# Designing a minibinder against a DUF1311 protein

Our target is a DUF1311 domain-containing protein from Pseudomonadota.

Target sequence: MRVDGMRAGLLCAALVTGWPATAAESAGDYGGSLSRVYLAHQRLLAVRDACDRAFPAQAKANEKAYAAWRARHKALLAELDARVAMMIRGSSKDEKDYMRNIGKYEGTILEYRNGERDDLLAQPRDGMEQGCADYRSYLTGSGSDFTKEYADELRELRKRKLPQE

Starting minibinder: MRKLIRSVRLKELLKLKLDDIDLDELLDDYEELWDEFKEDIDDSDDDLEELGEVDTDDYVFTFFYDKEDGQTYVAVFKKSDDE

The predicted pose of the binder on its target:
Amino acid sequence: MRVDGMRAGLLCAALVTGWPATAAESAGDYGGSLSRVYLAHQRLLAVRDACDRAFPAQAKANEKAYAAWRARHKALLAELDARVAMMIRGSSKDEKDYMRNIGKYEGTILEYRNGERDDLLAQPRDGMEQGCADYRSYLTGSGSDFTKEYADELRELRKRKLPQE
Amino acid sequence: MRKLIRSVRLKELLKLKLDDIDLDELLDDYEELWDEFKEDIDDSDDDLEELGEVDTDDYVFTFFYDKEDGQTYVAVFKKSDDE
């Protein structure tokens, strides 16, 4: 039996409504594009954490698969981090507000990841084992290339220049 | 020059692995800043208050209290030789 929650953990789950999603809706196409790509990566982290906890014997395999994926996406992930910082600075009144808003954002992202992890861990174990095997296969497959899967979002994001580009 | 490297909630500061930091001493310094601030908390008009800084060899920690959510935030700056 297939567990939809683990498949949704592979980027099919509905976006969590909250600060990043709300900001994306308020910022139109740019904010929505950033939220979709950024949260997709956060869900990959949540799935890994859930799988490592539920099946500790698989933790090294999960780490290896994710590390290879992360290495292939290093430049993209750095770009996403810079764009989040630019968004937060643009909505901040001054430097003090900016520093506080970064901290609120980091906390919100952590709560999102932990919530996604805990939801996955609450699911039946049989479906979760298959979903964790699917996670590793996804990370090594061609469907995990964010530059292709989120090409439209990245095109929208790149309409705005980063500082120092 | 100093560079902002992290901004976290205070409870998350203890989970950071920062080089050469005595966390007990840092928290004592924070509590001193908080004790001074809490006496004036009702007098402040701002929703976000800077409590002060703790300056160490490699880092500067700036503490902020957000009245709206009741949380203390910490901005962590790394000192560098202009690189």

Every structure and binding outcome here is computed, and none is measured.

## 1. L4F

We begin with L4F, on the binder's first strand, where leucine rests against the target's M99. On the matter of this swap, predicted binding improves, so the mutant becomes our baseline, the design to beat.

Phenylalanine keeps the M99 contact, and its broad ring plausibly covers the methionine better. That seems to outweigh the loss of a hydrogen bond from the binder's S7 to the backbone of target G103.

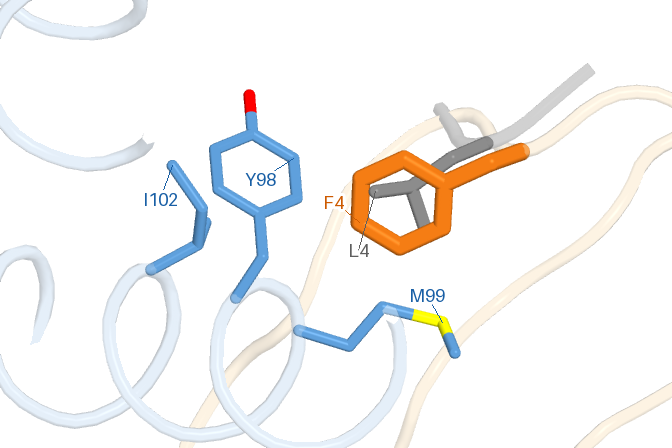
L4F near target Y98, M99 and I102, with the old side chain in gray, the new one in orange and target residues in blue. Each close-up shows one of several predicted models, with close polar atoms joined by dashes; only those that persist from model to model count as bonds in the text.

## 2. D35E

Next comes D35E, in the binder's first helix, where the aspartate has no steady contact with the target. Per the model, the swap probably leaves affinity about where it was, and we keep the baseline.

Glutamate makes no lasting contact either. The same charge on a slightly longer arm presumably matters little here.

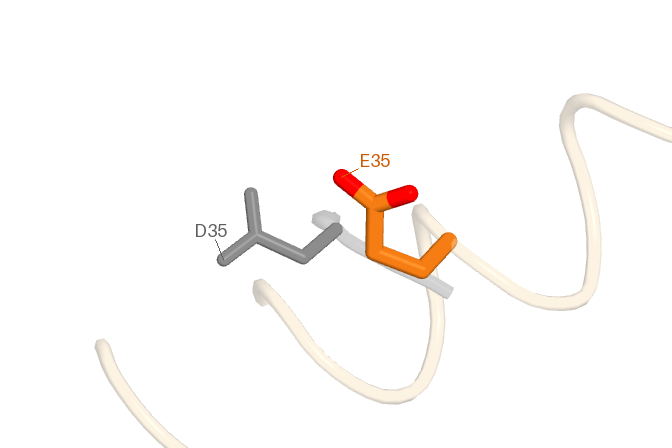
D35E, with no target residue close enough to draw.

## 3. E12Q/D66E

Now take E12Q/D66E. The binder's E12, in a loop, lies against target L110, while D66, on the third strand, forms a salt bridge with target R100. Relative to the baseline, this mutant is predicted to bind far worse, and we drop it.

No reliable bound arrangement emerges, so we have no new contacts to read. One swap removes a charge and the other pushes a charge farther out, and we cannot separate their effects.

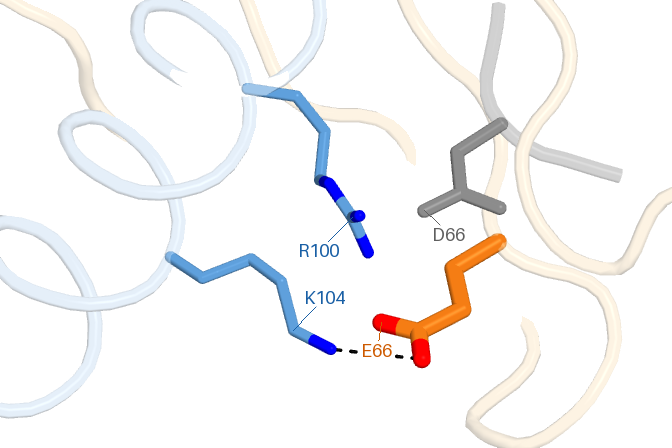
The D66E swap, with target R100 and K104.

## 4. K15E

K15E reverses the charge of a binder loop residue that touches target L110. In the prediction, it appears to improve binding, and we carry it forward.

The glutamate has no steady target contact in this mutant, so the contacts do not explain the gain. Perhaps a negative charge better suits a target surface rich in lysine and arginine.

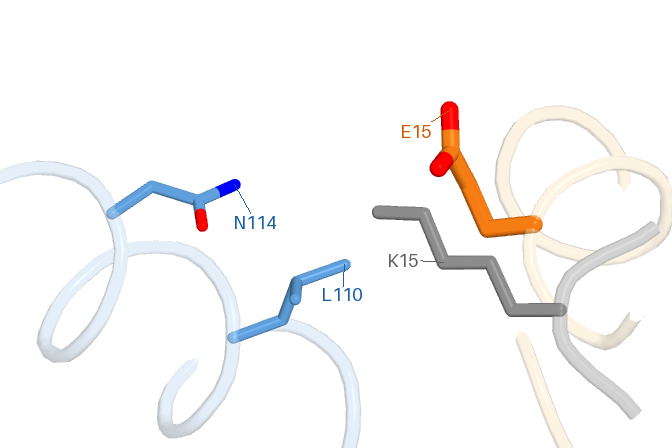
K15E, with target L110 and N114.

## 5. R6K/L48H

In R6K/L48H, we change two binder strands. R6 pairs with the target's E106. L48, on the second strand, packs against target K96 and R100 and makes a backbone hydrogen bond with K96. On the matter of this pair, predicted binding suffers badly, so the baseline stands.

The binder finds no convincing placement. Lysine has less reach than arginine, and histidine is more polar than leucine, so either swap could be responsible.

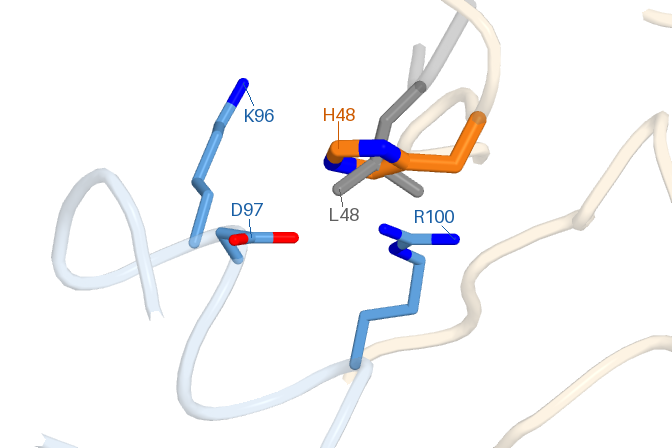
The L48H swap, with target K96, D97 and R100.

## 6. R9A

R9A shortens an arginine on the binder's first strand. That residue lies over target G107, hydrogen-bonds to its backbone and forms a salt bridge with target E111. Per the model, the swap probably lowers affinity, and we keep the arginine.

Alanine only grazes target G103. The likely lesson is that this position needs both length and positive charge, to cross the glycine and meet the glutamate.

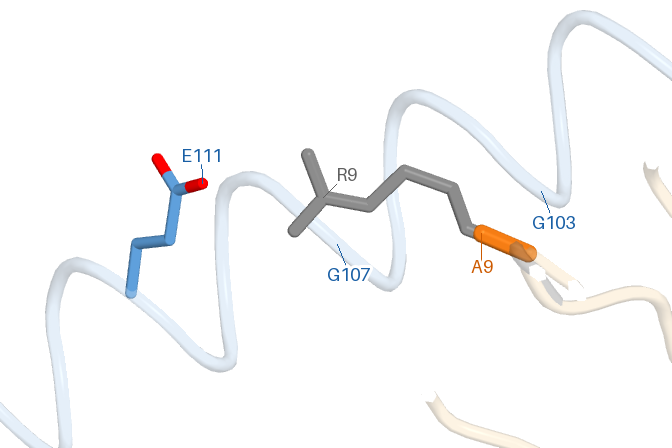
R9A, with target G103, G107 and E111.

## 7. L48A

We return to the binder's L48, with its backbone hydrogen bond to target K96 and its packing on K96 and R100, and try L48A alone. Relative to the baseline, expected binding is far worse, so leucine stays.

The complex no longer settles into a trustworthy arrangement. Alanine has the same backbone, which points to the side chain. Lysine and arginine have long hydrocarbon stems, and leucine probably gives them a nonpolar surface to lie against.

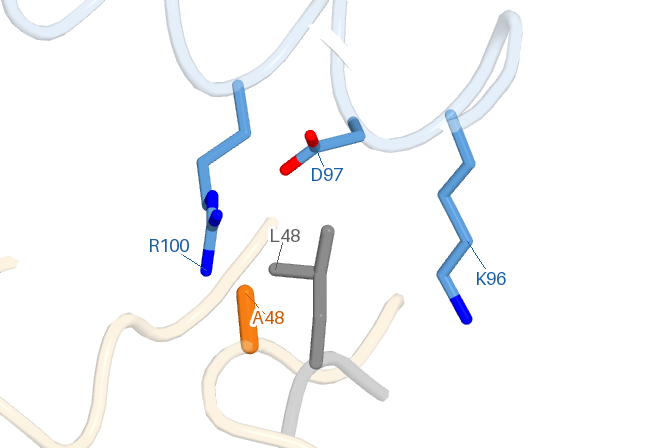
L48A, with target K96, D97 and R100.

## 8. R9N/E49K

R9N/E49K alters the binder arginine that engages target G107 and E111, along with a second-strand glutamate that has no regular target partner. The pair appears to impair predicted binding severely, and neither swap is kept.

Again the binder's placement is uncertain. Asparagine is short and neutral, so it would be expected to give up the salt bridge, as alanine does. The charge reversal at 49 may add its own cost.

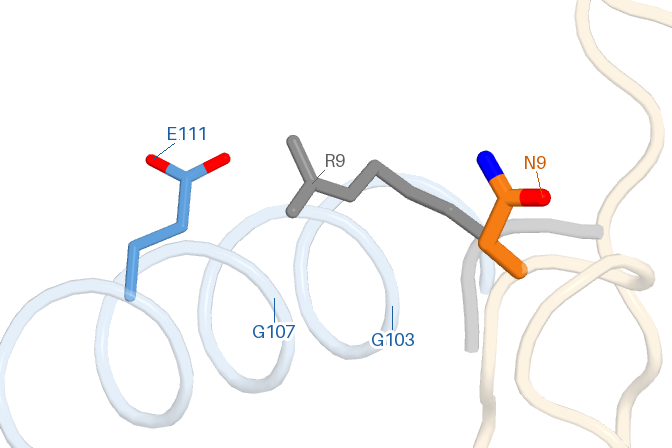
The R9N swap, with target G103, G107 and E111.

## 9. E12D

Consider E12D. The binder's glutamate touches target L110, but also sits close to the like charge of target E111. On the matter of this swap, computed binding improves, and we have a new baseline.

Aspartate still touches L110, and the close approach to E111 is gone. Trimming one methylene seems to ease the repulsion while preserving the packing.

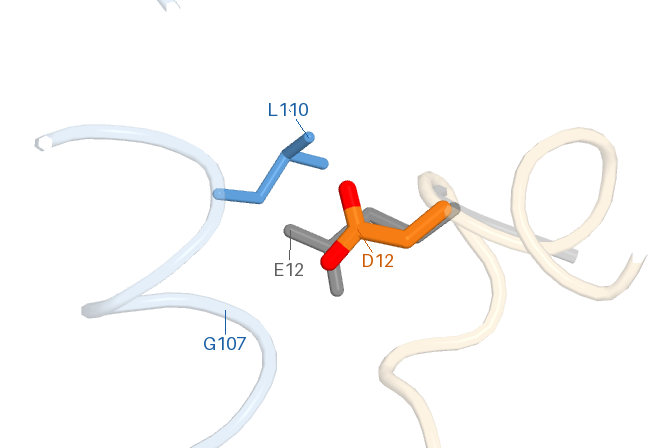
E12D, with target G107 and L110.

## 10. Y73H/A75L

With Y73H/A75L we move to the binder's fourth strand. Y73 lies across target R100, G103 and K104, and A75 meets target M99. Per the model, the pair probably lowers affinity sharply, so we set it aside.

There is no dependable complex to inspect. Histidine may cover too little of the helix, or leucine may crowd the methionine, and this mutant cannot tell us which.

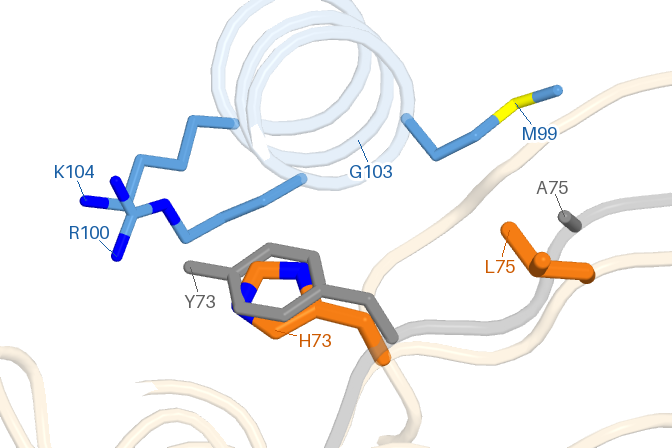
Y73H/A75L, with target M99, R100, G103 and K104.

## 11. D66E/F77Y

D66E/F77Y lengthens the binder's salt-bridge partner for target R100 and adds a hydroxyl to a fourth-strand ring that rests on target M99. Relative to the baseline, it is predicted to bind much worse, and the baseline holds.

Yet glutamate now packs on R100 and bridges to both R100 and K104. Tyrosine keeps the M99 contact, and the binder's S7 gains one there too. These contacts do not account for the loss. Both mutants containing D66E fare badly, which casts suspicion on it, but each carries another swap.

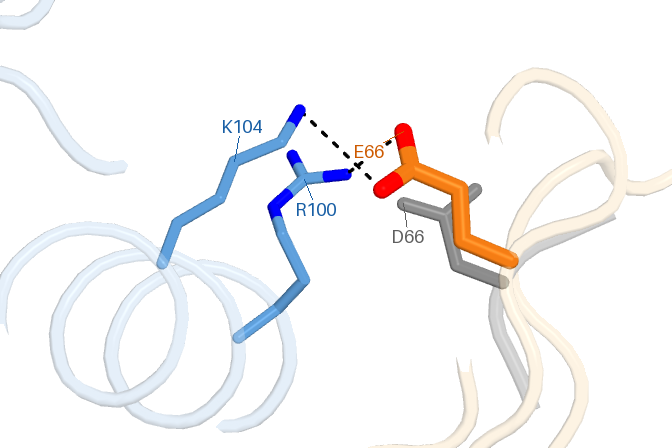
D66E from this pair, with target R100 and K104.

## 12. F77R

F77R replaces that same binder ring, packed on target M99, with arginine. The swap appears to impair modelled binding heavily, and we leave it behind.

Arginine finds no stable contact, although the binder's S7 again picks up M99. A flexible, charged side chain is probably a poor substitute for a nonpolar ring beside methionine.

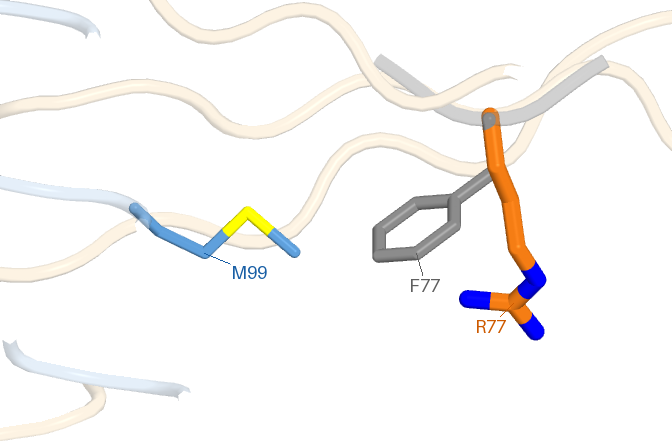
F77R, with target M99.

## 13. S7A/F64L

Now S7A/F64L. On the binder's first strand, S7 hydrogen-bonds to the backbone of target M99 and touches target I102. On the third, F64 packs against target K96 and M99. On the matter of these swaps, predicted binding improves, and both join the baseline.

Alanine gives up the hydrogen bond but keeps I102, while leucine keeps the ring's partners. Compact, nonpolar side chains may simply fit better here, though we cannot credit either swap alone.

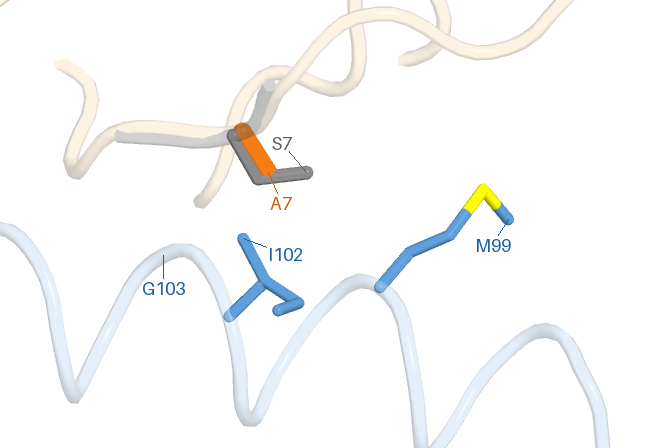
The S7A swap, with target M99, I102 and G103.

## 14. Y73Q

Y73Q changes only the binder tyrosine that spans target R100, G103 and K104. Per the model, it probably lowers affinity, so tyrosine stays.

Glutamine touches the same residues, and the binder even adds contacts: R9 packs on target E111, L64 reaches R100, and D66 bridges to K104. So the loss may lie in the quality of the packing. Glycine leaves a flat patch on a helix, which a broad ring probably covers better than a thin polar chain.

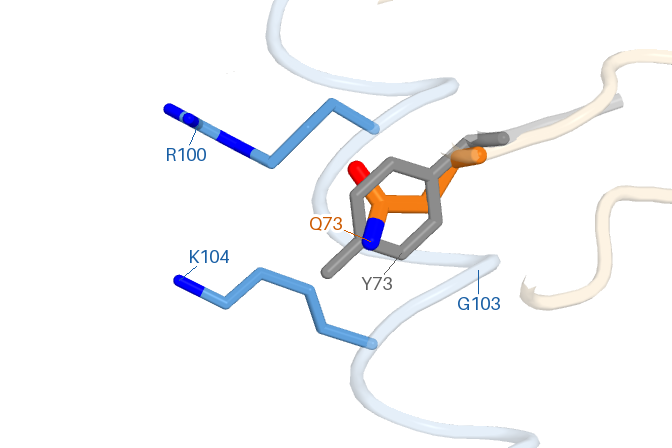
Y73Q, with target R100, G103 and K104.

## 15. F4K

We come back to the binder's F4, which in the current baseline packs against target Y98, M99 and I102, and try F4K. Relative to the baseline, expected binding is worse, and we discard the swap.

Lysine makes no consistent contact with the target. Its charged tip presumably favors water over this hydrophobic patch.

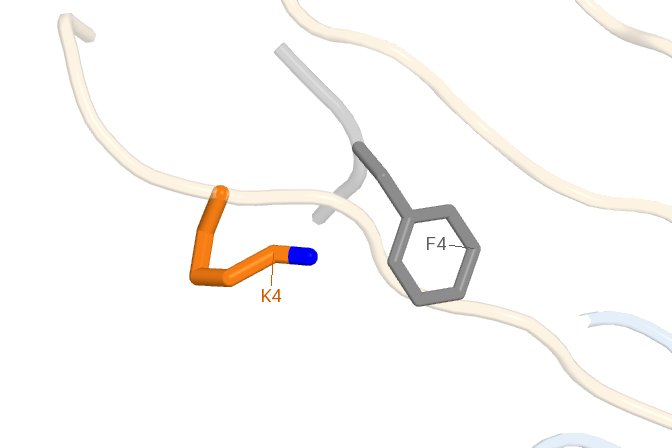
F4K, with the old binder laid onto the new pose and no target residue near enough to draw.

## 16. F4W

F4W puts a larger ring in place of the binder phenylalanine on target Y98, M99 and I102. In the prediction, it appears to impair binding, so we retain phenylalanine.

Tryptophan touches the same patch, but the binder's R6 loses its salt bridge to target E106, and L64 loses M99. The extra bulk may nudge the sheet out of place. Among the residues tried here, phenylalanine seems to balance coverage and fit best.

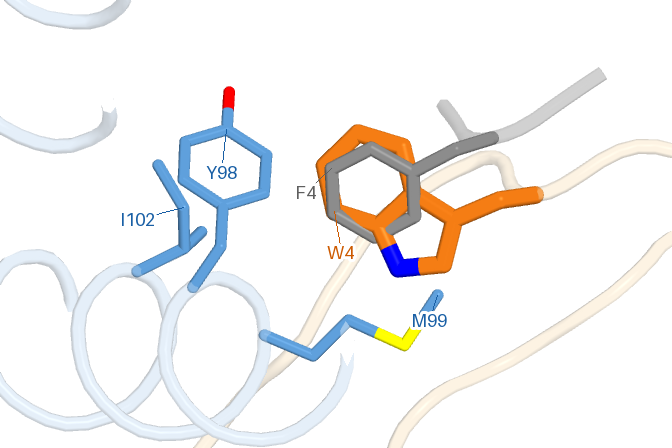
F4W, with target Y98, M99 and I102.

## 17. L48D

L48D places a negative charge where the binder's leucine packs on target K96 and R100 and hydrogen-bonds to K96 through the backbone. On the matter of this swap, predicted binding suffers, and the baseline is unchanged.

Despite those positive neighbors, aspartate holds no steady contact. The binder's E50 now packs and pairs with K96, and L64 reaches R100, while F4 slips off target I102. As with alanine, the probable cost is losing leucine's nonpolar bulk.

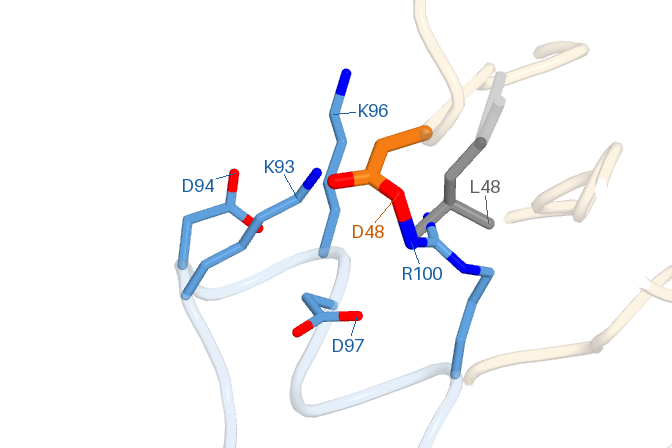
L48D, with target K93, D94, K96, D97 and R100.

## 18. A7V

A7V enlarges the binder alanine that sits against target I102. Per the model, it probably lowers affinity a great deal, and we keep alanine.

Valine itself touches more of the target, reaching M99, I102 and G103, but the binder's F4 loses Y98, M99 and I102 altogether. The branched side chain may act as a wedge, lifting the strand where the smaller serine and alanine let it lie close.

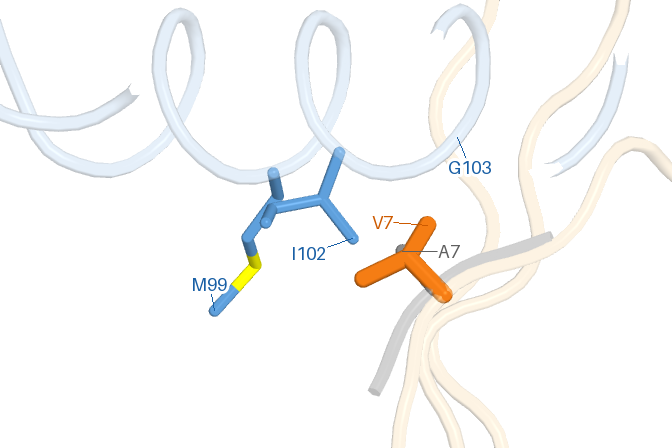
A7V, with target M99, I102 and G103.

## What the target wants

The best design comes from mutant 13 and carries L4F/S7A/E12D/K15E/F64L. It is predicted to bind far better than the starting design, with a confidently modelled interface.

Final sequence: MRKFIRAVRLKDLLELKLDDIDLDELLDDYEELWDEFKEDIDDSDDDLEELGEVDTDDYVFTFLYDKEDGQTYVAVFKKSDDE

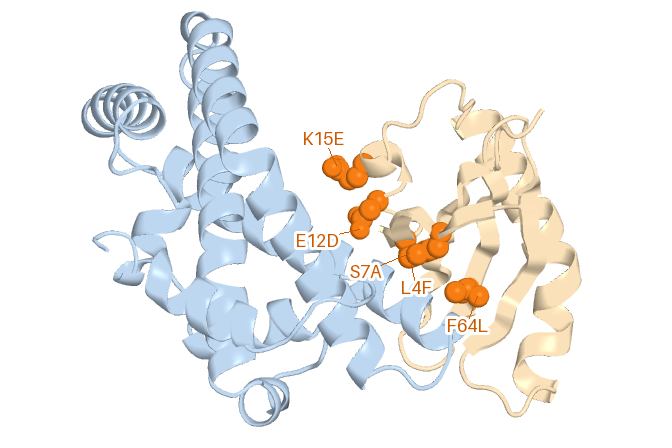
The final complex, with the target in pale blue, the binder in pale orange and side chains that differ from the start as orange spheres.

The predictions favor a binder sheet laid against the target's helical surface, with nonpolar side chains around M99. On the binder, that means phenylalanine at 4, covering target Y98, M99 and I102, and a small residue at 7. The binder's L64, A75 and F77 complete the surround of M99, although the swaps at 64 and 75 are never tested alone. Leucine at 48 suits the stems of target K96 and R100, and tyrosine at 73 suits the flat patch at G103.

Around that core, the predictions favor matched charges: binder R9 with target E111 and, on less direct evidence, R6 with E106 and D66 with R100. In the binder's loop, they prefer the shorter aspartate at 12 and glutamate at 15, both of which touch target L110 in the final design.

They disfavor charged replacements at binder positions 4, 48 and 77, shrinking 9 or 48, and giving up the ring at 73. They also warn against the extra bulk of tryptophan at 4 or valine at 7, where a snug local fit can come at the expense of contacts elsewhere.